Biochemist: The site on this ArsR family transcriptional regulator mixes exposed hydrophobic side chains with charges of both signs. How does an antibody cover the greasy parts without stranding a charge?

The target sequence is: MVFRKLKSEAEIAIRHLKVLKAVMEKQPIGIFKLSDLLDMPKHRVRYSLRVLEQSGIIVPTQYGAMIRDEGYDKIEEMKKDVNELKDMIQNIEEILNEL

The starting antibody Fv is: VH: QVQLPESGPRLVKPSETLSLTCSVSGEPVSSSYKQNTWIRQHPGKGLEWIGNIVGGDITFYSPSLKTRLTISIDTSKNQFYLRLNSATAADTAVYYCARQDVTIDVSDGPIIGMQVWGQGTTVTVSS VL: DIVMTQSPLSLPVTPGEPASISCRSSQSLLHDDGDTRLDWYLQKPGQSPQLLIYLASNRFSGVPDRFSGSGSGTYFTLKISRVEAEDVGVYYCMQALQIQPTFGQGTKVEIK

Folding the sequences together gives this model.
Amino acid sequence: MVFRKLKSEAEIAIRHLKVLKAVMEKQPIGIFKLSDLLDMPKHRVRYSLRVLEQSGIIVPTQYGAMIRDEGYDKIEEMKKDVNELKDMIQNIEEILNEL
Amino acid sequence: QVQLPESGPRLVKPSETLSLTCSVSGEPVSSSYKQNTWIRQHPGKGLEWIGNIVGGDITFYSPSLKTRLTISIDTSKNQFYLRLNSATAADTAVYYCARQDVTIDVSDGPIIGMQVWGQGTTVTVSS
Amino acid sequence: DIVMTQSPLSLPVTPGEPASISCRSSQSLLHDDGDTRLDWYLQKPGQSPQLLIYLASNRFSGVPDRFSGSGSGTYFTLKISRVEAEDVGVYYCMQALQIQPTFGQGTKVEIK
């Protein structure tokens, strides 16, 4: 299926953003509480936290995960990136509709 | 071997800024898996947590010192700093820096306390 | 603030005999992750503090097995099964549950 990988990556991004939102609202917060709050397996929470940390958005503390100061700037960059993705998705739809 | 020598003026006048340096050897000061901490001990008294800096930019401060306190890092010198404005005689103490491991996931390993300490430096605030 | 209260504050000991130090917290130190966030430190005379016990009962690397920690909730004990001369100094418990960690007052262990 032509769009299977694209759809899968979007689903993964949604999971990361759900974890990020919970950290933003409840920080400092750890894996056990995030897993319970999101009704999400701990291994998925762990993976999302590691991706967010590697992206420079969060940092571990002895109290739990927190948003870095520069992480807020990176969140704003993601909002801009989403607008570009919207344009790309609209172009895909337009081409499909011409078929 | 990680070592944490403290340095700075041993005598500070009242109302001036108390400034201390912790030099970190053996590992990067700004590691996202390390927490840099300042602790003090007043003459004849116990230990008091001052504050910490994690990942190079996240700070936590003692509420009683927060309005006068800055903790910062210089990655190029591999050092972290304590700055306490408007010093008073009540700030006379031995000052320690310490480091500990932190993790996103406690199931990857236990959170162990402050594993590495400096030798301490005595700061006297007096006229 | 979580208040940490140690007892006794002074503990004269005879080498070869057991010693026990208690620590009480004003609220539970049990974390959401199931760990008890209580650490023990020793400050030998003229030295910096050193970690002995973390998470209530785990000996830090290099700490002799004569040291043991126990307890849960709000009451904790550090035991030395057979005191040695090198064990003199001030022992501190510390809660690491809240953003502001807090220490007990210290227990000074010294040879009779």

Structural biologist: All structures and outcomes here are computed rather than measured, with each change judged from the predicted interface. Numbering is sequential along each chain; H: and L: mark the heavy and light chains, and unprefixed residues are the target's. Each trial is compared with the template, the best design so far.

Biochemist: What does H:Gln35→Glu do in CDR-H1?

Structural biologist: Predicted binding is much stronger, so this becomes the template. Glutamine already packs against Gln62 and hydrogen-bonds to it; glutamate keeps both contacts and adds a bond to its backbone. A carboxylate is a good acceptor and probably anchors that target loop better, although a salt bridge from L:Asp32 to Lys33 is lost.

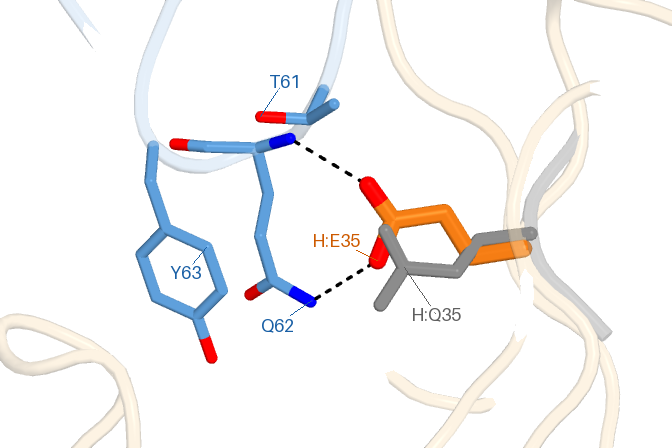
H:Gln35→Glu beside Thr61, Gln62 and Tyr63, with the old side chain gray, the new one orange and target residues blue. Each close-up shows one of several predicted models, with close polar atoms joined by dashes; the text goes by what most predictions agree on, which may be fewer bonds.

Biochemist: And H:Tyr33→Glu, in the same loop?

Structural biologist: The modelled interaction gets weaker. Tyrosine hydrogen-bonds to Glu53 and lies against it and Pro60. Glutamate gives that up and puts one negative charge near another, which likely repels.

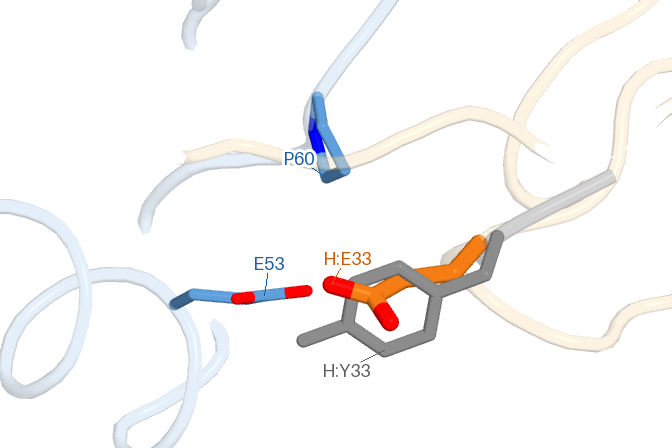
H:Tyr33→Glu with Glu53 and Pro60.

Biochemist: What about L:Leu97→Asn in CDR-L3?

Structural biologist: Predicted binding is essentially unchanged, so the template stays. Leucine only grazes Tyr63 and asparagine makes no consistent contact, so little seems to be at stake.

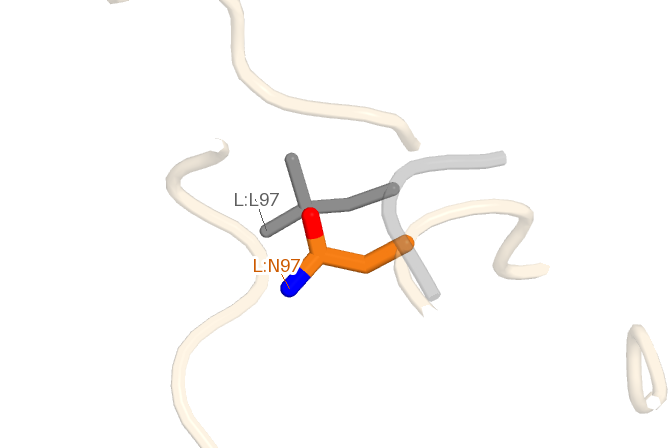
L:Leu97→Asn, with no target residue near enough to draw.

Biochemist: Suppose we pair H:Ile58→Asn with H:Thr103→Leu.

Structural biologist: Predicted affinity is much lower. Isoleucine rests on Met66, whereas asparagine meets Val59, and neighboring CDR-H2 residues lose their hold on Thr61, Arg68 and Asp69. Position 103 in CDR-H3 is peripheral either way. I suspect the disturbed CDR-H2, but the two changes aren't separated.

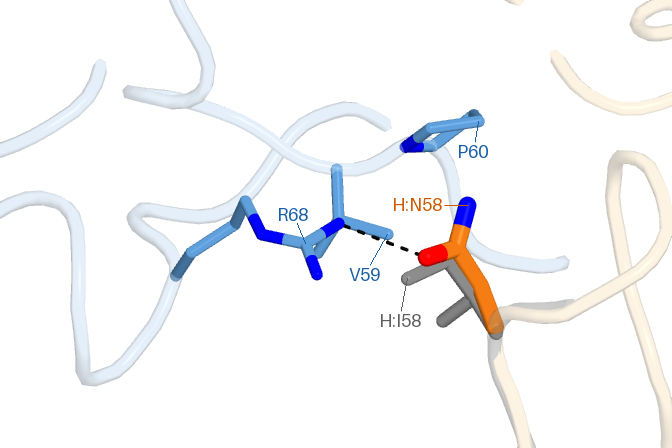
H:Ile58→Asn with Val59, Pro60 and Arg68, the old binder laid onto the new pose.

Biochemist: How does H:Phe60→His fare in CDR-H2?

Structural biologist: It is predicted to be strongly deleterious. Phenylalanine spans Thr61, Tyr63 and Met66, while histidine keeps only Met66. The smaller, more polar ring seems a poor cover for this largely hydrophobic patch.

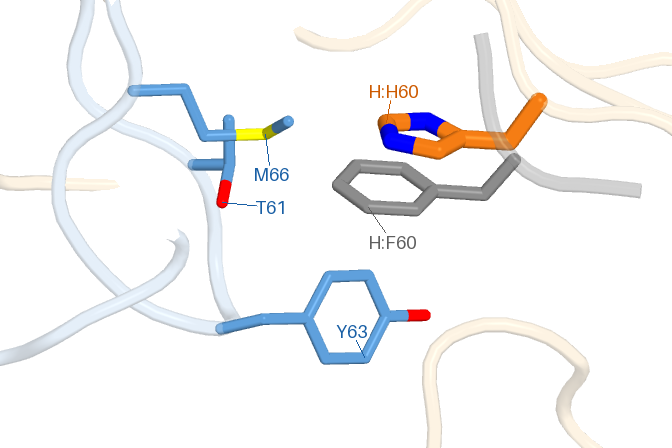
H:Phe60→His with Thr61, Tyr63 and Met66.

Biochemist: And H:Gln100→His in CDR-H3, with L:Asp33→Val in CDR-L1?

Structural biologist: Predicted binding is reduced. Histidine still hydrogen-bonds to Gln62, and valine packs on Phe32 as aspartate does. H:Ile104 loses touch with Arg50, but that also happens in the neutral L:Leu97 trial, so the contacts don't explain this.

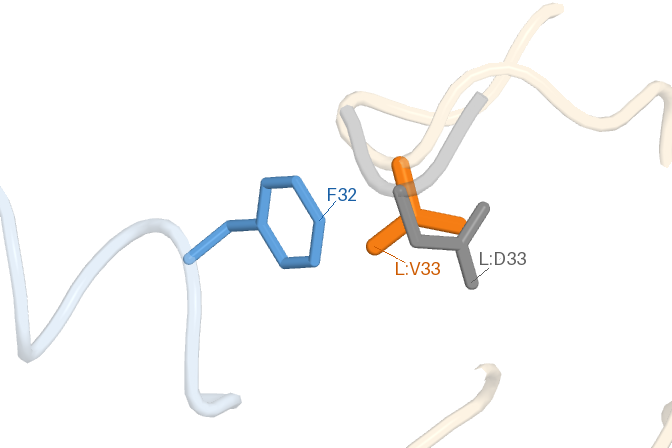
L:Asp33→Val with Phe32.

Biochemist: What happens with H:Asp57→Met and H:Asp105→Gln?

Structural biologist: The modelled interaction gets far weaker, and the antibody can't be placed reliably. In the template, H:Asp57 in CDR-H2 hydrogen-bonds to the Asp69 backbone, while H:Asp105 in CDR-H3 packs on Ile31 and forms a salt bridge with Arg46. Removing either carboxylate could contribute.

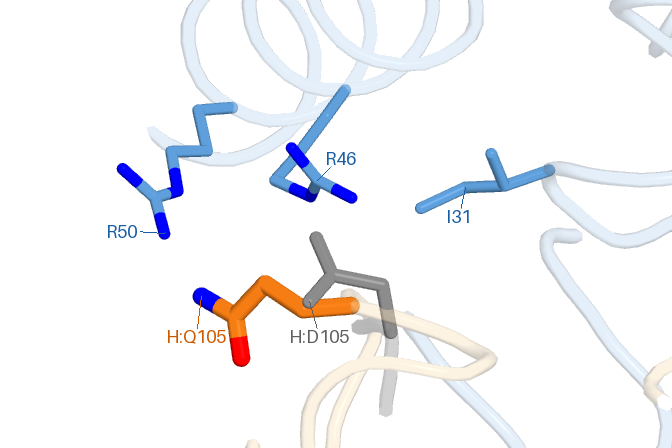
H:Asp105→Gln with Ile31, Arg46 and Arg50.

Biochemist: In CDR-L3, what of L:Gln98→Arg with L:Ile99→Leu?

Structural biologist: Predicted affinity is lower. Both original residues hydrogen-bond to Tyr63 through their backbones, and both bonds disappear; leucine still packs there, while arginine only brushes it. Side chains can influence where a backbone sits, which may be happening here.

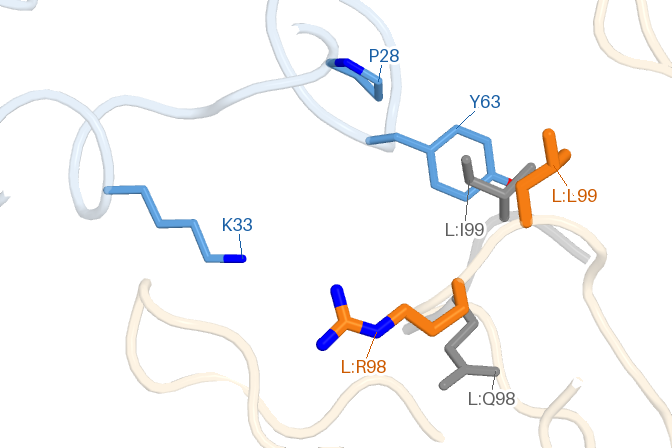
L:Gln98→Arg and L:Ile99→Leu with Pro28, Lys33 and Tyr63.

Biochemist: How about H:Ser32→Phe with H:Tyr33→Asp?

Structural biologist: Predicted binding is much weaker, leaving the arrangement too uncertain to read new contacts. Serine and tyrosine both hydrogen-bond to Glu53. Phenylalanine's side chain cannot, and aspartate could repel Glu53, as glutamate apparently does from that position.

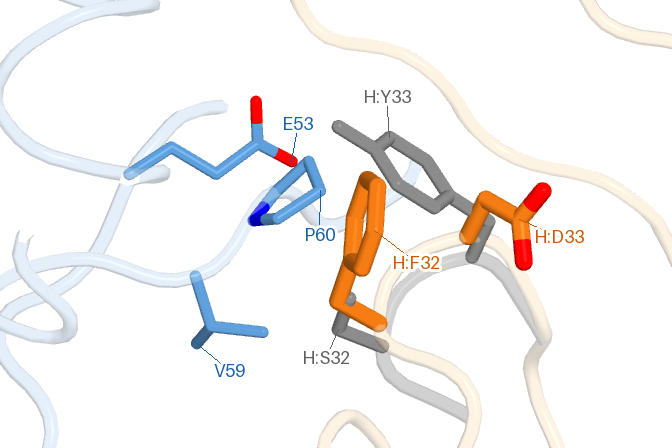
H:Ser32→Phe and H:Tyr33→Asp with Glu53, Val59 and Pro60.

Biochemist: And H:Ile58→Phe with H:Gln100→Asn?

Structural biologist: The pair is predicted to be highly deleterious, again without a dependable binding geometry. A ring might crowd the spot where isoleucine meets Met66, and the shorter asparagine might not reach Gln62, but both are guesses.

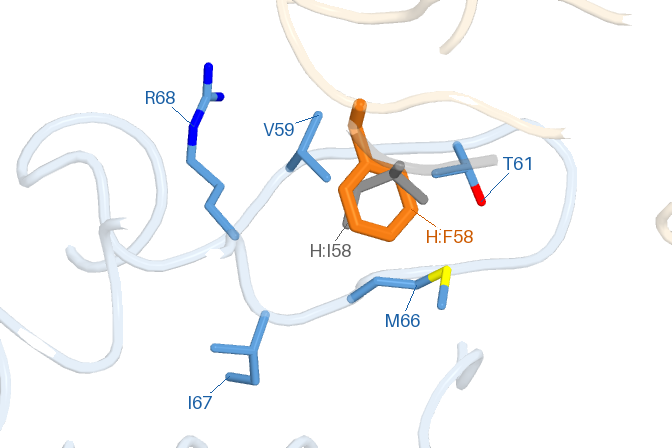
H:Ile58→Phe with Val59, Thr61, Met66, Ile67 and Arg68.

Biochemist: What comes of H:Tyr33→Phe with L:Asp32→Phe?

Structural biologist: The pair is predicted to be neutral and isn't kept. H:Phe33 loses the hydrogen bond to Glu53 but still lies against Glu53 and Pro60. L:Phe32 retains the contact with Lys33 and adds one with the target's Phe32. The ring at H:33 may matter more than its hydroxyl, unless the light-chain change masks a loss.

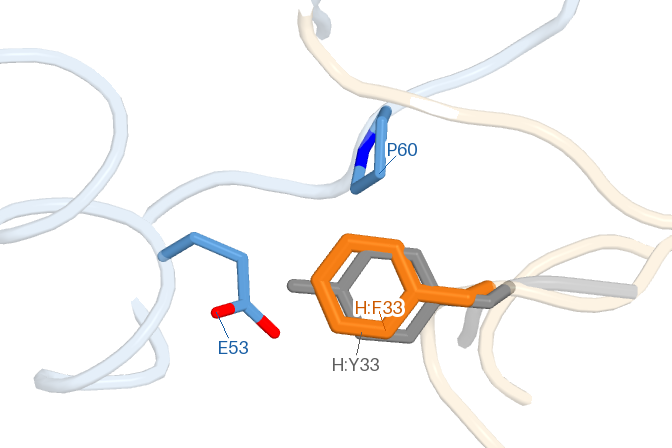
H:Tyr33→Phe with Glu53 and Pro60.

Biochemist: H:Asp57 sits near another acid, Asp69. What does H:Asp57→Lys do?

Structural biologist: Predicted affinity falls sharply, and no trustworthy pose emerges. Despite the like charge, aspartate packs against Asp69 and bonds to its backbone. Lysine cannot accept that hydrogen bond and would bring positive charge near Arg68, either of which could outweigh any attraction to Asp69.

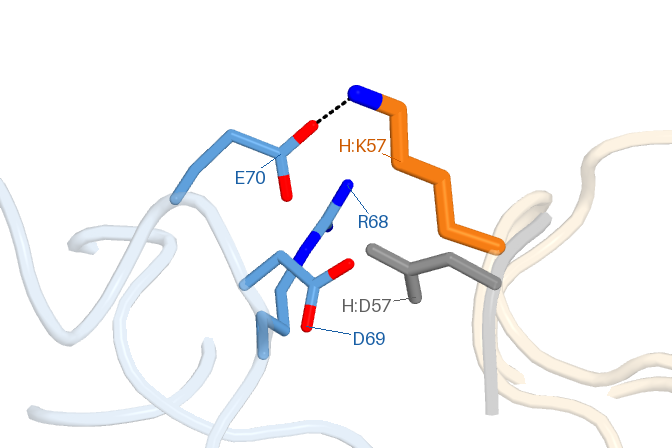
H:Asp57→Lys with Arg68, Asp69 and Glu70.

Biochemist: And H:Phe60→Leu with H:Val106→Thr?

Structural biologist: Predicted binding is about the same, so the template stands. Leucine gives up Thr61 but holds Tyr63 and Met66, and position 106 goes from skimming Phe32 to no regular contact. Set beside histidine, this suggests H:60 needs hydrophobicity more than aromaticity, though small gains elsewhere may compensate.

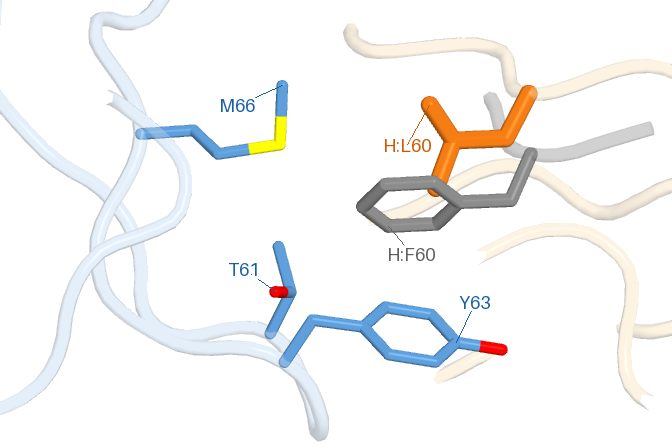
H:Phe60→Leu with Thr61, Tyr63 and Met66.

Biochemist: What about H:Asp57→Gly with H:Ile111→Lys?

Structural biologist: The modelled interaction gets much weaker. Glycine loses the bond to Asp69, and the nearby backbone bond from H:Gly55 to Arg68 goes too. Lysine, in CDR-H3, still packs on Gln62 as isoleucine does. It may share the blame, but all these replacements of H:Asp57 accompany a large predicted loss.

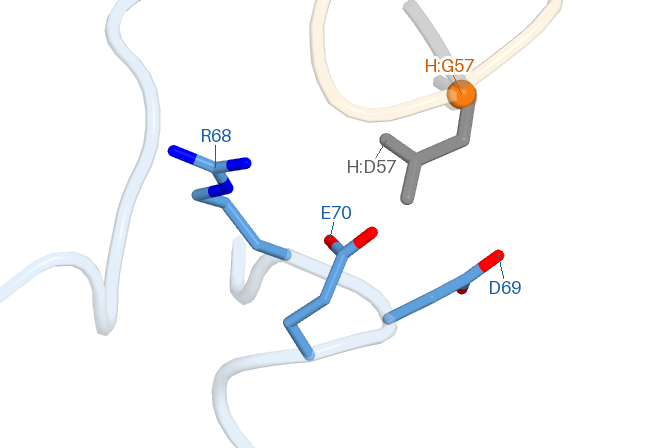
H:Asp57→Gly with Arg68, Asp69 and Glu70.

Biochemist: How do H:Gly55→Ala and H:Ile104→Phe fare together?

Structural biologist: Predicted binding is improved, and both enter the template. Alanine keeps the backbone bond to Arg68 and adds packing on Val59. At H:104, isoleucine touches Leu49, Arg50, Glu53 and Pro60; phenylalanine leaves Arg50 but also reaches Ile31, Ile58, Val59 and Ala65, apparently filling a hydrophobic pocket. H:Asp105 trades its Arg46 salt bridge for a bond to the Ile31 backbone. Better packing is plausible, though neither change can take sole credit.

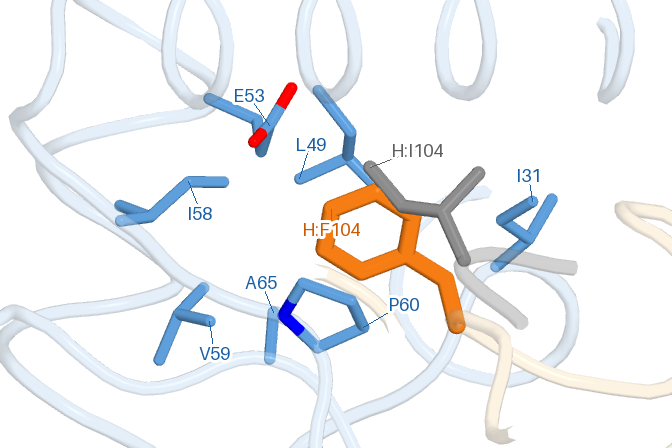
H:Ile104→Phe with Ile31, Leu49, Glu53, Ile58, Val59, Pro60 and Ala65.

Biochemist: And L:Thr36→Ser with L:Ala96→Ser?

Structural biologist: Predicted affinity is higher, so both are carried forward. Position 36 has no lasting target contact before or after, and position 96 remains at the fringe of Gln62 and Tyr63. H:Asp108 gains packing on Ile31, but the contacts offer no clear explanation.

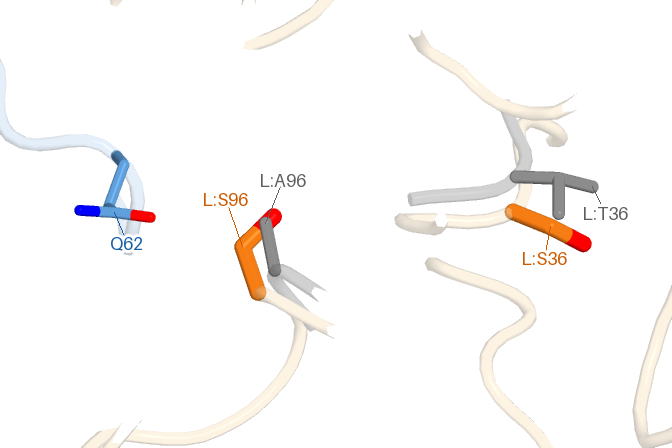
L:Thr36→Ser and L:Ala96→Ser with Gln62.

Biochemist: What does H:Val54→Ile with H:Phe104→Pro do?

Structural biologist: Predicted binding is weaker. Isoleucine keeps valine's contact with Thr61 but loses Val59. Proline abandons the pocket, only grazing Pro60, and H:Asp105 lets go of Ile31. A new salt bridge from H:Asp108 to Arg46 doesn't compensate. The emptied pocket is the likelier cause, though it isn't isolated.

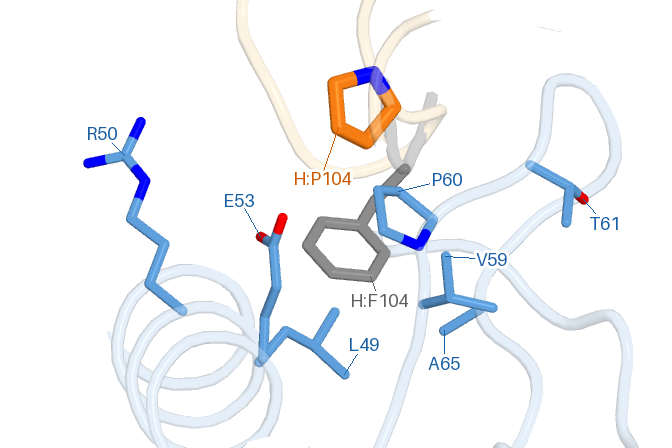
H:Phe104→Pro with Leu49, Arg50, Glu53, Val59, Pro60, Thr61 and Ala65.

Biochemist: Which design is best overall?

Structural biologist: The one carrying H:Gln35→Glu, H:Gly55→Ala, H:Ile104→Phe, L:Thr36→Ser and L:Ala96→Ser. Its predicted binding is much stronger than the starting design's, with moderate confidence in the modelled interface.

Its sequence is: VH: QVQLPESGPRLVKPSETLSLTCSVSGEPVSSSYKENTWIRQHPGKGLEWIGNIVAGDITFYSPSLKTRLTISIDTSKNQFYLRLNSATAADTAVYYCARQDVTFDVSDGPIIGMQVWGQGTTVTVSS VL: DIVMTQSPLSLPVTPGEPASISCRSSQSLLHDDGDSRLDWYLQKPGQSPQLLIYLASNRFSGVPDRFSGSGSGTYFTLKISRVEAEDVGVYYCMQSLQIQPTFGQGTKVEIK

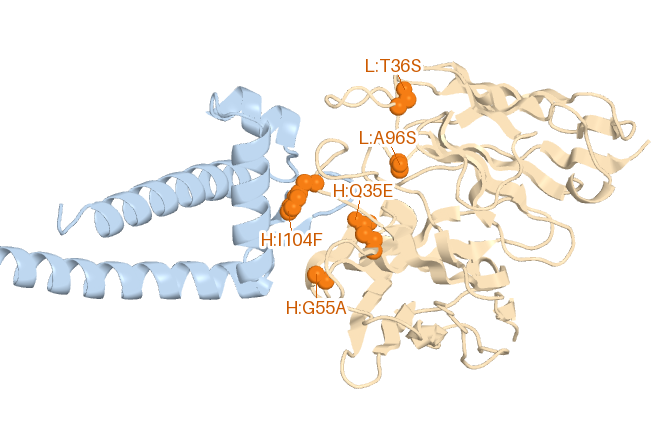
The final complex, with the target pale blue, the binder pale orange and side chains that differ from the start as orange spheres.

Biochemist: So what does this target want from a binder?

Structural biologist: The predictions favor well-placed hydrogen-bond acceptors around hydrophobic packing. The clearest polar anchors are glutamate at H:35 for Gln62 and aspartate at H:57 for Arg68 and the Asp69 backbone. For packing, they favor phenylalanine or perhaps leucine at H:60 over Tyr63 and Met66, and an uncharged ring at H:33 against Glu53 and Pro60. On evidence from paired changes, they also favor phenylalanine at H:104 in the pocket lined by Ile31, Leu49 and Ala65, alanine at H:55 against Val59, and isoleucine at H:58 on Met66.

They argue against acids facing Glu53, a polar ring at H:60, emptying the H:104 pocket, and replacing H:Asp57 merely because a like charge sits nearby.